# Reading a minibinder's interface with a Clp R domain, side chain by side chain

The starting design is a helical minibinder of 76 residues that lays its first helix against a Clp R domain-containing protein from a Candidatus Melainabacteria bacterium. Every structure and outcome here comes from computation, so any judgement about binding is a prediction with no experiment behind it.

Target sequence: MSQGIQPKMSRRKFSNNLVTMRELSNTLEDQSRVTYVRYGTEHMLISMSELPKSAAAALLQEEGFSSEKALVELETVKGKLNPNKPNPPDSAWGPTAYELLRAAEALAGRYESDCVDDVHLLLAIVQNPKSGAHQLLKKLKINIPKLETALVKRLSEKAD

Starting binder: SDEDLSEEELLSKEIQSLLMQVQLLVFEYKKNPDDEIKEEILEKIVVIVEKLGKMKPSKEVRDIKRKVEEALRIIQ

A model of the two together, with the target as the first chain:
């Protein structure tokens, strides 16, 4: 089935869910009290958890992820509102966020998926313990091994 | 995609997906300036610009144009 398929990671579309995730992160700008200049992987995770009709959001919610609790945690740990320095425009992801998107592309290629989707990005987060998003999952006491197992199972079942 | 999105909503999603690909390629280009990466960015920008021409003027269109201009500046 995958025989003859060349990895064309830069040519896989980002799913409508990932586009929507990016759009939702802009509304976090209006509600965020973050002091740093760029949106981090934590905003990526929180936006993903609020996606409608999303396997990644559903899995996060099943494991007890609460976007409200995550926002409180992010604000108390990462920053305070700086009214004199507004957050950058909606395209200002930090380097780690782009690294996770690249990892999600690689996972979509590995699982021979039609597009880069929310489940690939969530798996990339789970597999990258250095990211702030991964650390946020830990702070919220999410069962990361169980989440990883569920994500791998879902992606393996669609690889046919 | 499988929702009843309007024609303009579908076009917006297509443009945003392409723009995400461009931004990721620009990130890669900064780490490894490679002519093949630059060519792929340019090809996708051509498609973005063509699709933008089908949209009504709006803040969204202006924001996308600004991001395209930034990408072009970086890969010069």
């Amino acid at each position: 089935m995958s025989q003859g398929i060349q990895p064309k990671m830069s040519r896989r579309k980002f799913s409508n869910n990932l586009v929507t995730m990016r759009e939702l992160s802009n509304t976090l700008e209006d509600q965020s009290r973050v002091t740093y200049v760029r949106y981090g992987t934590e905003h990526m995770l929180i936006s993903m958890s609020e996606l409608p009709k999303s396997a990644a959001a559903a899995l996060l919610q099943e494991e007890g992820f609460s976007s409200e609790k995550a926002l409180v945690e992010l604000e108390t740990v990462k920053g305070k509102l700086n009214p004199n320095k507004p957050n950058p425009p909606d395209s200002a992801w930090g380097p780690t966020a782009y690294e996770l998107l690249r990892a999600a592309e690689a996972l979509a290629g590995r699982y021979e998926s039609d597009c880069v989707d929310d489940v690939h990005l969530l798996l990339a987060i789970v597999q990258n313990p250095k990211s702030g998003a991964h650390q946020l999952l830990k702070k919220l006491k999410i069962n990361i091994p169980k989440l990883e197992t569920a994500l791998v199972k879902r992606l393996s079942e669609k690889a046919d | 995609s499988d929702e009843d999105l309007s024609e303009e909503e579908l076009l917006s999603k297509e443009i945003q997906s392409l723009l995400m690909q461009v931004q990721l390629l620009v990130f890669e280009y900064k780490k490894n300036p490679d002519d093949e990466i630059k060519e792929e960015i340019l090809e996708k920008i051509v498609v973005i610009v063509e699709k933008l021409g089908k949209m009504k003027p709006s803040k969204e269109v202006r924001d996308i144009k600004r991001k395209v201009e930034e990408a072009l500046r970086i890969i010069q």

At one end of helix 1, binder K13 touches target V19, hydrogen bonds to T20 and forms a salt bridge with E23, while binder Q16 also meets V19. Binder S17 and Q21 hydrogen bond to the backbone of target F14 and R12, respectively. In the middle, binder M20 lies against target F14, L18, V19 and R22, and binder Q23 hydrogen bonds to R22.

Further along, binder L24 rests on target Y98, L101 and R102, binder F27 covers target P95, Y98 and E99, and binder E28 pairs with R102. From helix 3, binder K67 reaches target D90 and S91.

Each step makes one or more replacements in the parent sequence, meaning the best design so far, and is compared with it. All replacements are in the binder.

## The far end of helix 1 and its flanks

Step 1, F27Y, scores about level with the parent sequence. Tyrosine keeps the ring against target P95, Y98 and E99, and its hydroxyl allows a hydrogen bond to E99. Binder E36 also gains a salt bridge with target K8. Neither addition brings a clear benefit, and F27 stays.

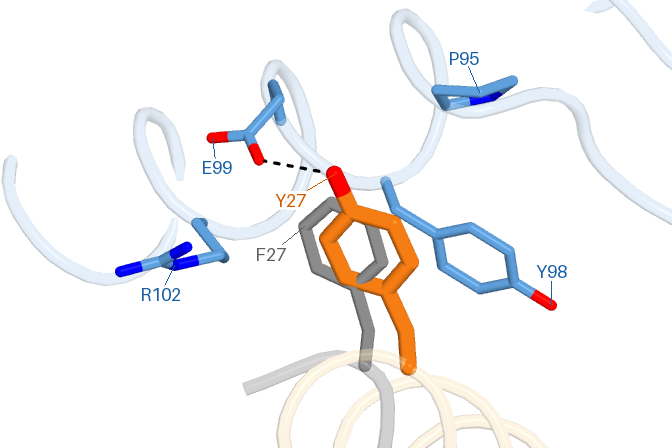
F27Y beside target P95, Y98, E99 and R102, with the old side chain gray, the new one orange and target residues blue. Dashes in these pictures mark polar contacts in a single prediction; the text counts only contacts that most of the models share.

Step 2 combines L24F with L25A and scores below the parent sequence. The phenylalanine keeps target L101 and R102 and reaches M9, F14 and E105, but leaves Y98. Position 25 has little contact either way. Binder S17 loses its backbone hydrogen bond, and binder K13 and M20 come off target V19, suggesting that the larger ring may shift the helix.

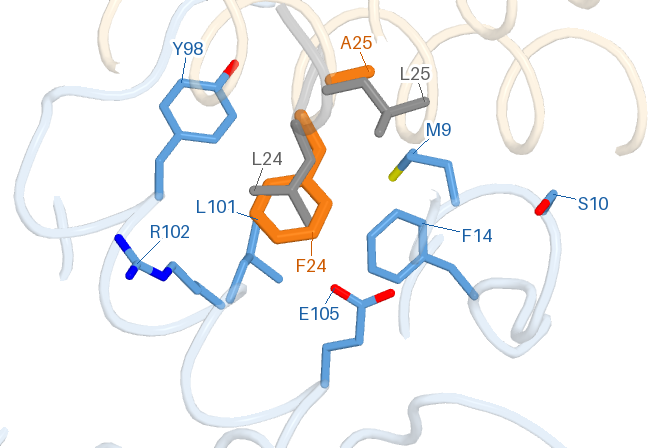
L24F and L25A with target M9, F14, Y98, L101, R102 and E105.

With E40Q and K67R, step 3 scores much the same as the parent sequence, which is retained. Position 40, on helix 2, only grazes target R11 before and after. R67 leaves target D90 and S91 and sits near the similarly charged R22, while binder Q23 loses its hydrogen bond to that arginine. The contacts look poorer than the outcome suggests.

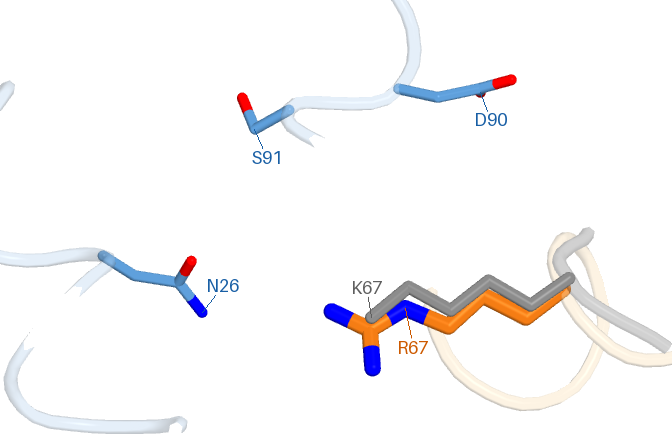
K67R near target N26, D90 and S91.

Step 4 brings in Q16W and E28R, scoring far below the parent sequence. No reliable bound arrangement emerges, so there are no new contacts to read. Tryptophan may be too bulky where glutamine met target V19, and arginine puts a positive charge where glutamate paired with target R102. Either could be responsible.

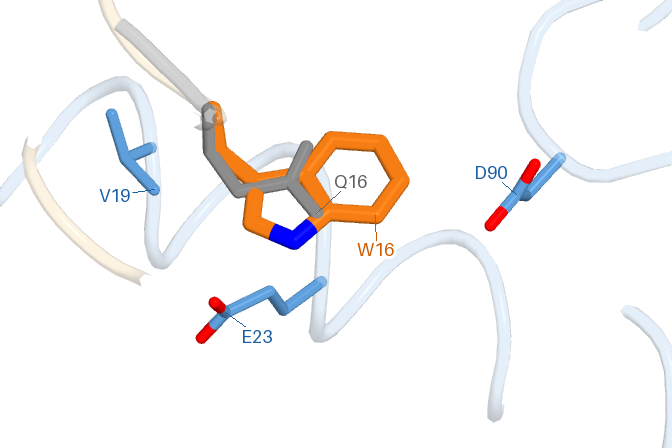
Q16W, laid onto the earlier design's pose, with target V19, E23 and D90.

## Around the target's N-terminal loop

S17P plus Q21E puts step 5 far below the parent sequence, and the model cannot place the binder with confidence. Both original residues hydrogen bond to the target's loop backbone. Proline tends to disrupt a helix, and glutamate lacks glutamine's amide donor, so both replacements are plausible causes.

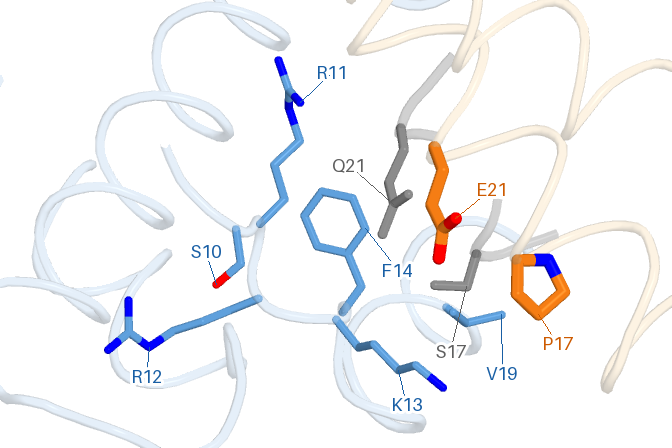
Q21E and S17P beside target S10, R11, R12, K13, F14 and V19.

Step 6, I64V, leaves the score essentially unchanged. This helix 3 position has no lasting contact with the target as either residue, which probably explains why losing a methyl group matters little. Binder S17 gains some packing against target F14, but the replacement is not kept.

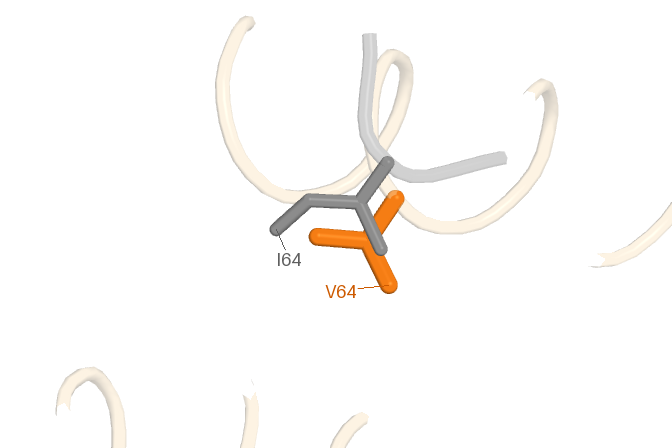
I64V, with no target residue close enough to be drawn.

## Along the binding face of helix 1

Step 7 pairs F27M with K67N and scores below the parent sequence. Methionine holds on to target Y98 but gives up P95 and E99, and binder L24 loses target R102. N67 trades packing on target D90 and S91 for a hydrogen bond to S91, while binder E60 ends up near the acidic target E23. Losing the ring's broad surface is one likely cost.

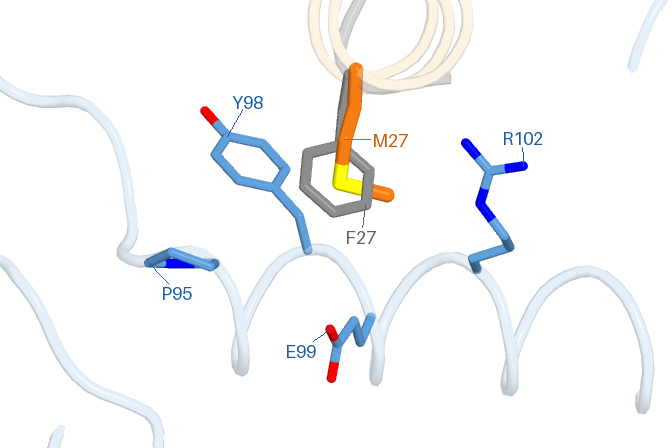
F27M against target P95, Y98, E99 and R102.

In step 8, S17N and F27Y together score on a par with the parent sequence and are set aside. Asparagine preserves the hydrogen bond to the target F14 backbone and adds packing on F14 and V19, while Y27 again bonds to target E99. Binder K13 loses target V19 and binder Q21 loses its bond to target R12, so gains and losses may cancel.

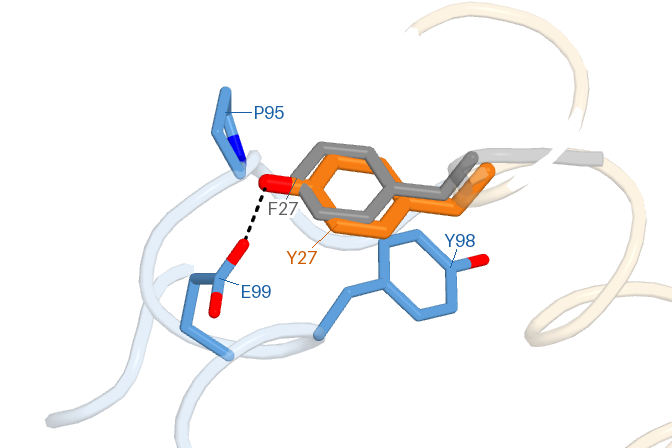
F27Y with target P95, Y98 and E99.

Q21D alone, in step 9, scores far below the parent sequence. Aspartate still touches target F14, but the hydrogen bond to the R12 backbone is gone. The side chain is shorter and has no donor to offer a backbone carbonyl. With glutamate also present in step 5, the inference is that this site needs glutamine's amide, even though nearby arginines might seem to invite an acid.

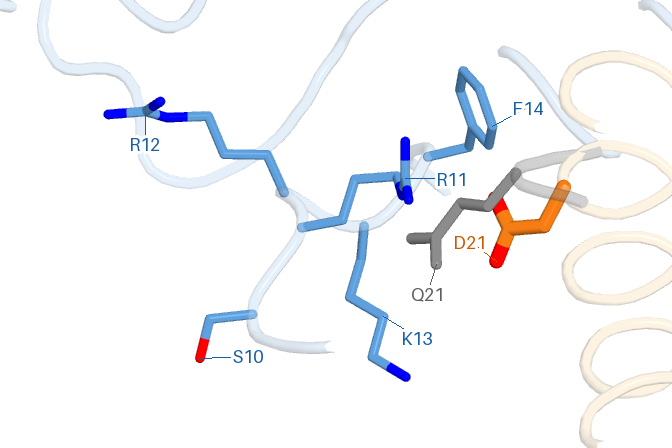
Q21D beside target S10, R11, R12, K13 and F14.

Step 10, L24D with K44Q, falls far below the parent sequence and yields no dependable model of the complex. Binder K44 has no persistent target contact, whereas L24 nestles against target Y98, L101 and R102. A short, charged side chain on that largely nonpolar patch is the likelier culprit, though it is not tested alone.

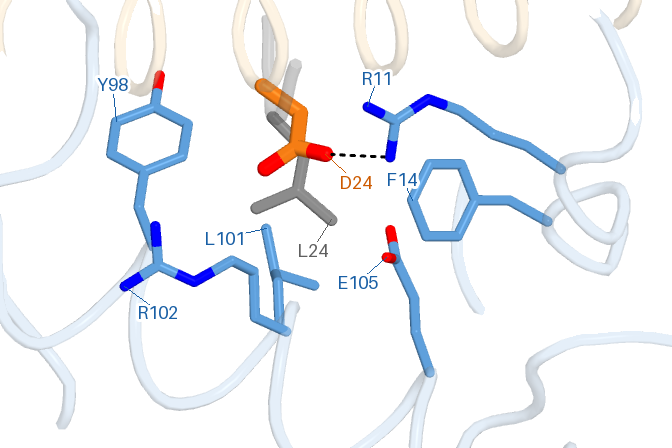
L24D with target R11, F14, Y98, L101, R102 and E105.

For step 11, K13P and S17A score below the parent sequence. Proline merely brushes target N16 and V19, giving up lysine's hydrogen bond to T20 and salt bridge with E23. Alanine cannot make serine's bond to the target F14 backbone. This end of the helix loses its polar anchors, which probably accounts for the drop.

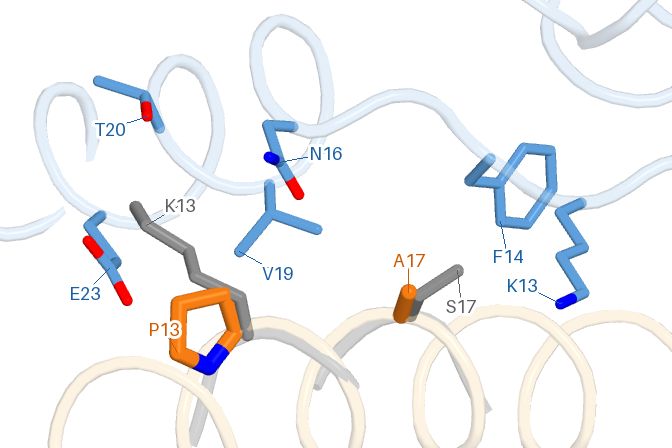
K13P and S17A near target K13, F14, N16, V19, T20 and E23.

## Helix 2 and the neighboring face of helix 1

Step 12 introduces N32K and K44Y and scores above the parent sequence. Loop position 32 stays clear of the target. Y44 on helix 2, however, settles against target M9, where lysine had no stable contact, and binder V47 joins it. Aromatic rings suit methionine's nonpolar side chain, so this new patch is the likely benefit, although a contribution from K32 cannot be excluded. Both replacements enter the parent sequence.

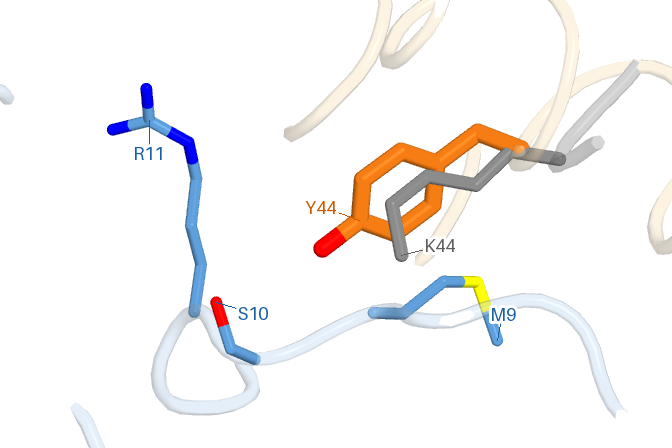
K44Y next to target M9, S10 and R11.

Step 13, S17N with L18Y, comes in below the new parent sequence. N17 again bonds to the target F14 backbone and touches F14 and V19. Position 18 swaps a glancing contact with target M9 for one with target K13, and binder Q16 loses target V19. Since N17 is tolerated in step 8, suspicion leans toward the bulky tyrosine, but the backgrounds differ.

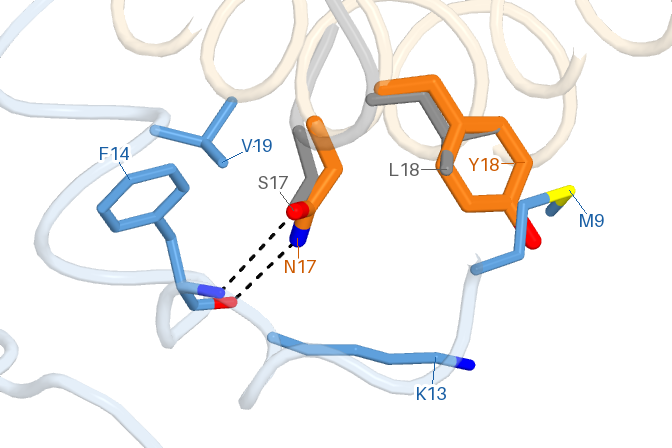
S17N and L18Y with target M9, K13, F14 and V19.

K13N and F27M, in step 14, also score below the parent sequence. Asparagine retains target N16 but loses V19, T20 and the salt bridge with E23, and methionine again meets only target Y98. Gains in the middle, including a hydrogen bond from binder Q21 to target E105, apparently do not make up for the losses at both ends.

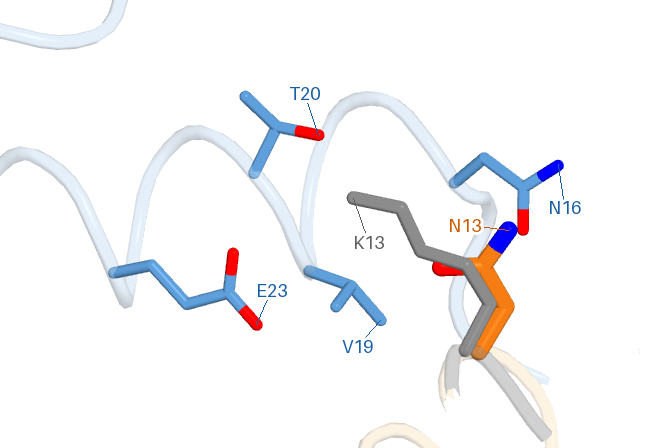
K13N beside target N16, V19, T20 and E23.

Step 15 makes L24Y and Y44W, and the result scores far below the parent sequence. Y24 keeps leucine's partners, adds target F14 and hydrogen bonds to E105. Meanwhile W44 moves from target M9 to target K13, binder V47 loses M9 too, and binder Q23 leaves target Y98. Crowding at position 24 or loss of the M9 patch could each outweigh the extra contacts.

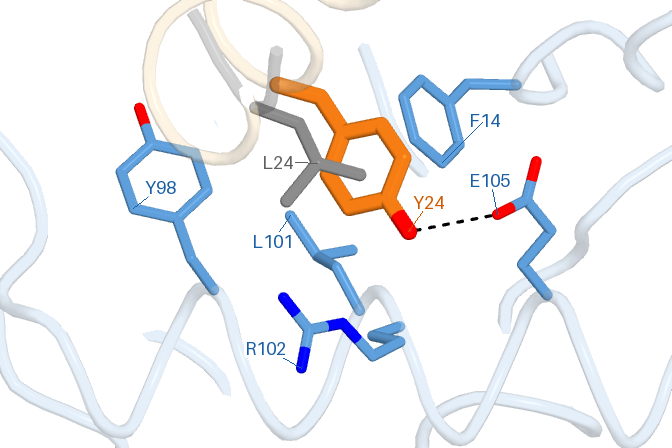
L24Y among target F14, Y98, L101, R102 and E105.

## Facing the target's P95 to E105 helix

With L25R and F27V, step 16 scores far below the parent sequence. L25, which in this background leans on target R11, becomes a positive charge close to both R11 and R102, although it does pair with E105. The small valine reaches only target Y98, and binder L24 loses target L101. Charge repulsion and thinner packing probably both contribute.

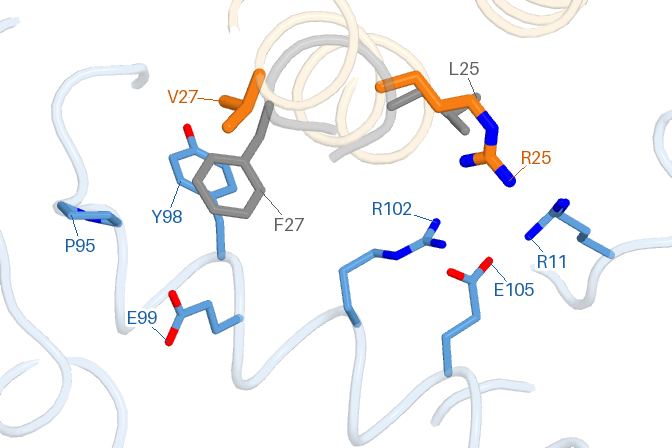
F27V and L25R with target R11, P95, Y98, E99, R102 and E105.

Step 17 returns to F27Y and scores above the parent sequence, so tyrosine is carried forward. The ring rests on target P95 and Y98, this time without E99. Binder Q21 gains hydrogen bonds to target R102 and E105, and binder M20 reaches target L101, while binder Q23 and L25 shed some packing. The same replacement is neutral in step 1, before K32 and Y44, so the benefit may come from how the whole helix seats in this background.

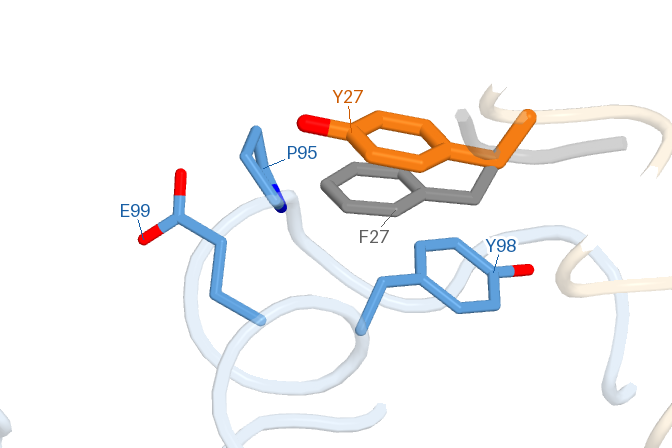
F27Y against target P95, Y98 and E99.

Q23W, the only replacement in step 18, scores below the updated parent sequence. Glutamine hydrogen bonds to target R22, while tryptophan loses that bond and just skims Y98. The large ring seems to find little to pack against. The bond also disappears in step 3 without a penalty, so bulk may be part of the cost.

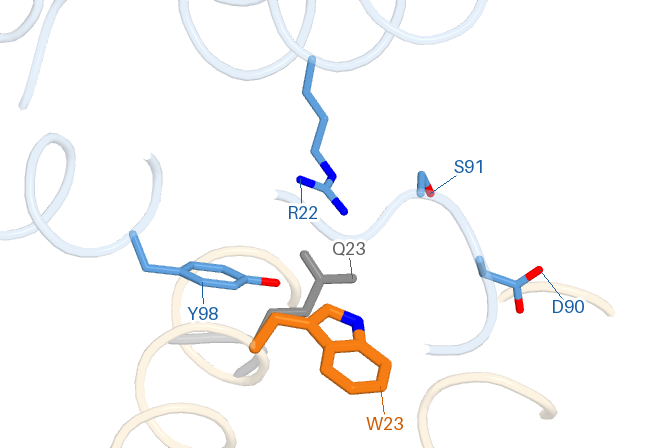
Q23W near target R22, D90, S91 and Y98.

Step 19 couples L24H with E36R and lands far below the parent sequence. Histidine keeps target Y98, L101 and R102 but loses F14, and binder Q21 loses its bonds to R102 and E105. Position 36 has no sustained target contact as either residue. A polar ring in leucine's place is the more likely cause, though the charge reversal could act indirectly.

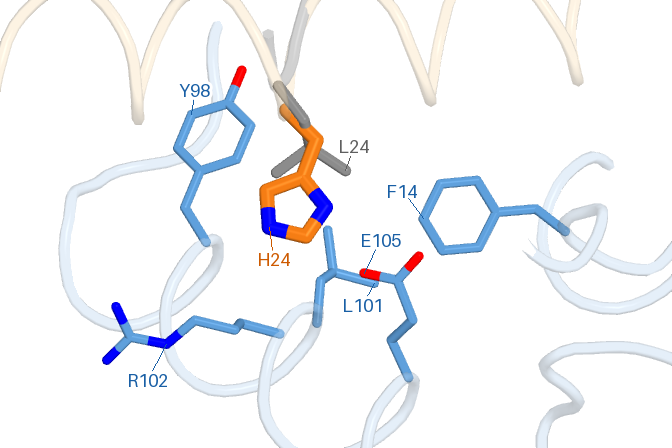
L24H with target F14, Y98, L101, R102 and E105.

## The assembled interface

The best design is the one from step 17, carrying F27Y, N32K and K44Y. It scores far above the starting design, and its interface is predicted with confidence.

Final binder: SDEDLSEEELLSKEIQSLLMQVQLLVYEYKKKPDDEIKEEILEYIVVIVEKLGKMKPSKEVRDIKRKVEEALRIIQ

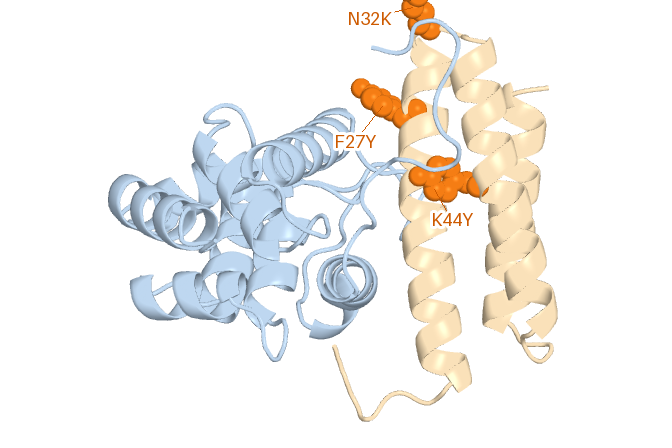
The whole final complex, with the target pale blue, the binder pale orange and side chains that differ from the start as orange spheres.

The predictions favor a helix with a nonpolar center. Binder M20 and L24 cover the surface formed by target F14, L18, V19, Y98 and L101. Every variant lacking L24 scores lower, always with a second replacement present, which suggests a medium-sized aliphatic side chain belongs there. Position 27 appears to want an aromatic ring over target P95 and Y98, with tyrosine preferred in the final background.

Around that center, the models favor well-placed polar groups. Binder Q21 has the clearest case, bonding to the target R12 backbone, R102 and E105. Binder K13 supplies a long positive side chain for target T20 and E23, S17 a small donor for the F14 backbone, Q23 an amide for R22, and E28 an acid for R102. Helix 2 extends the site, with binder Y44 and V47 on target M9, binder E40 paired with target R11 and binder E43 against target K8.

The predictions argue most directly against aspartate at binder position 21 and tryptophan at 23. On the weaker evidence of paired replacements, they also disfavor proline in helix 1, charged or ring-bearing residues at 24, methionine or valine at 27, tryptophan at 16 or 44, and positive charges at 25 or 28, beside the target's arginines.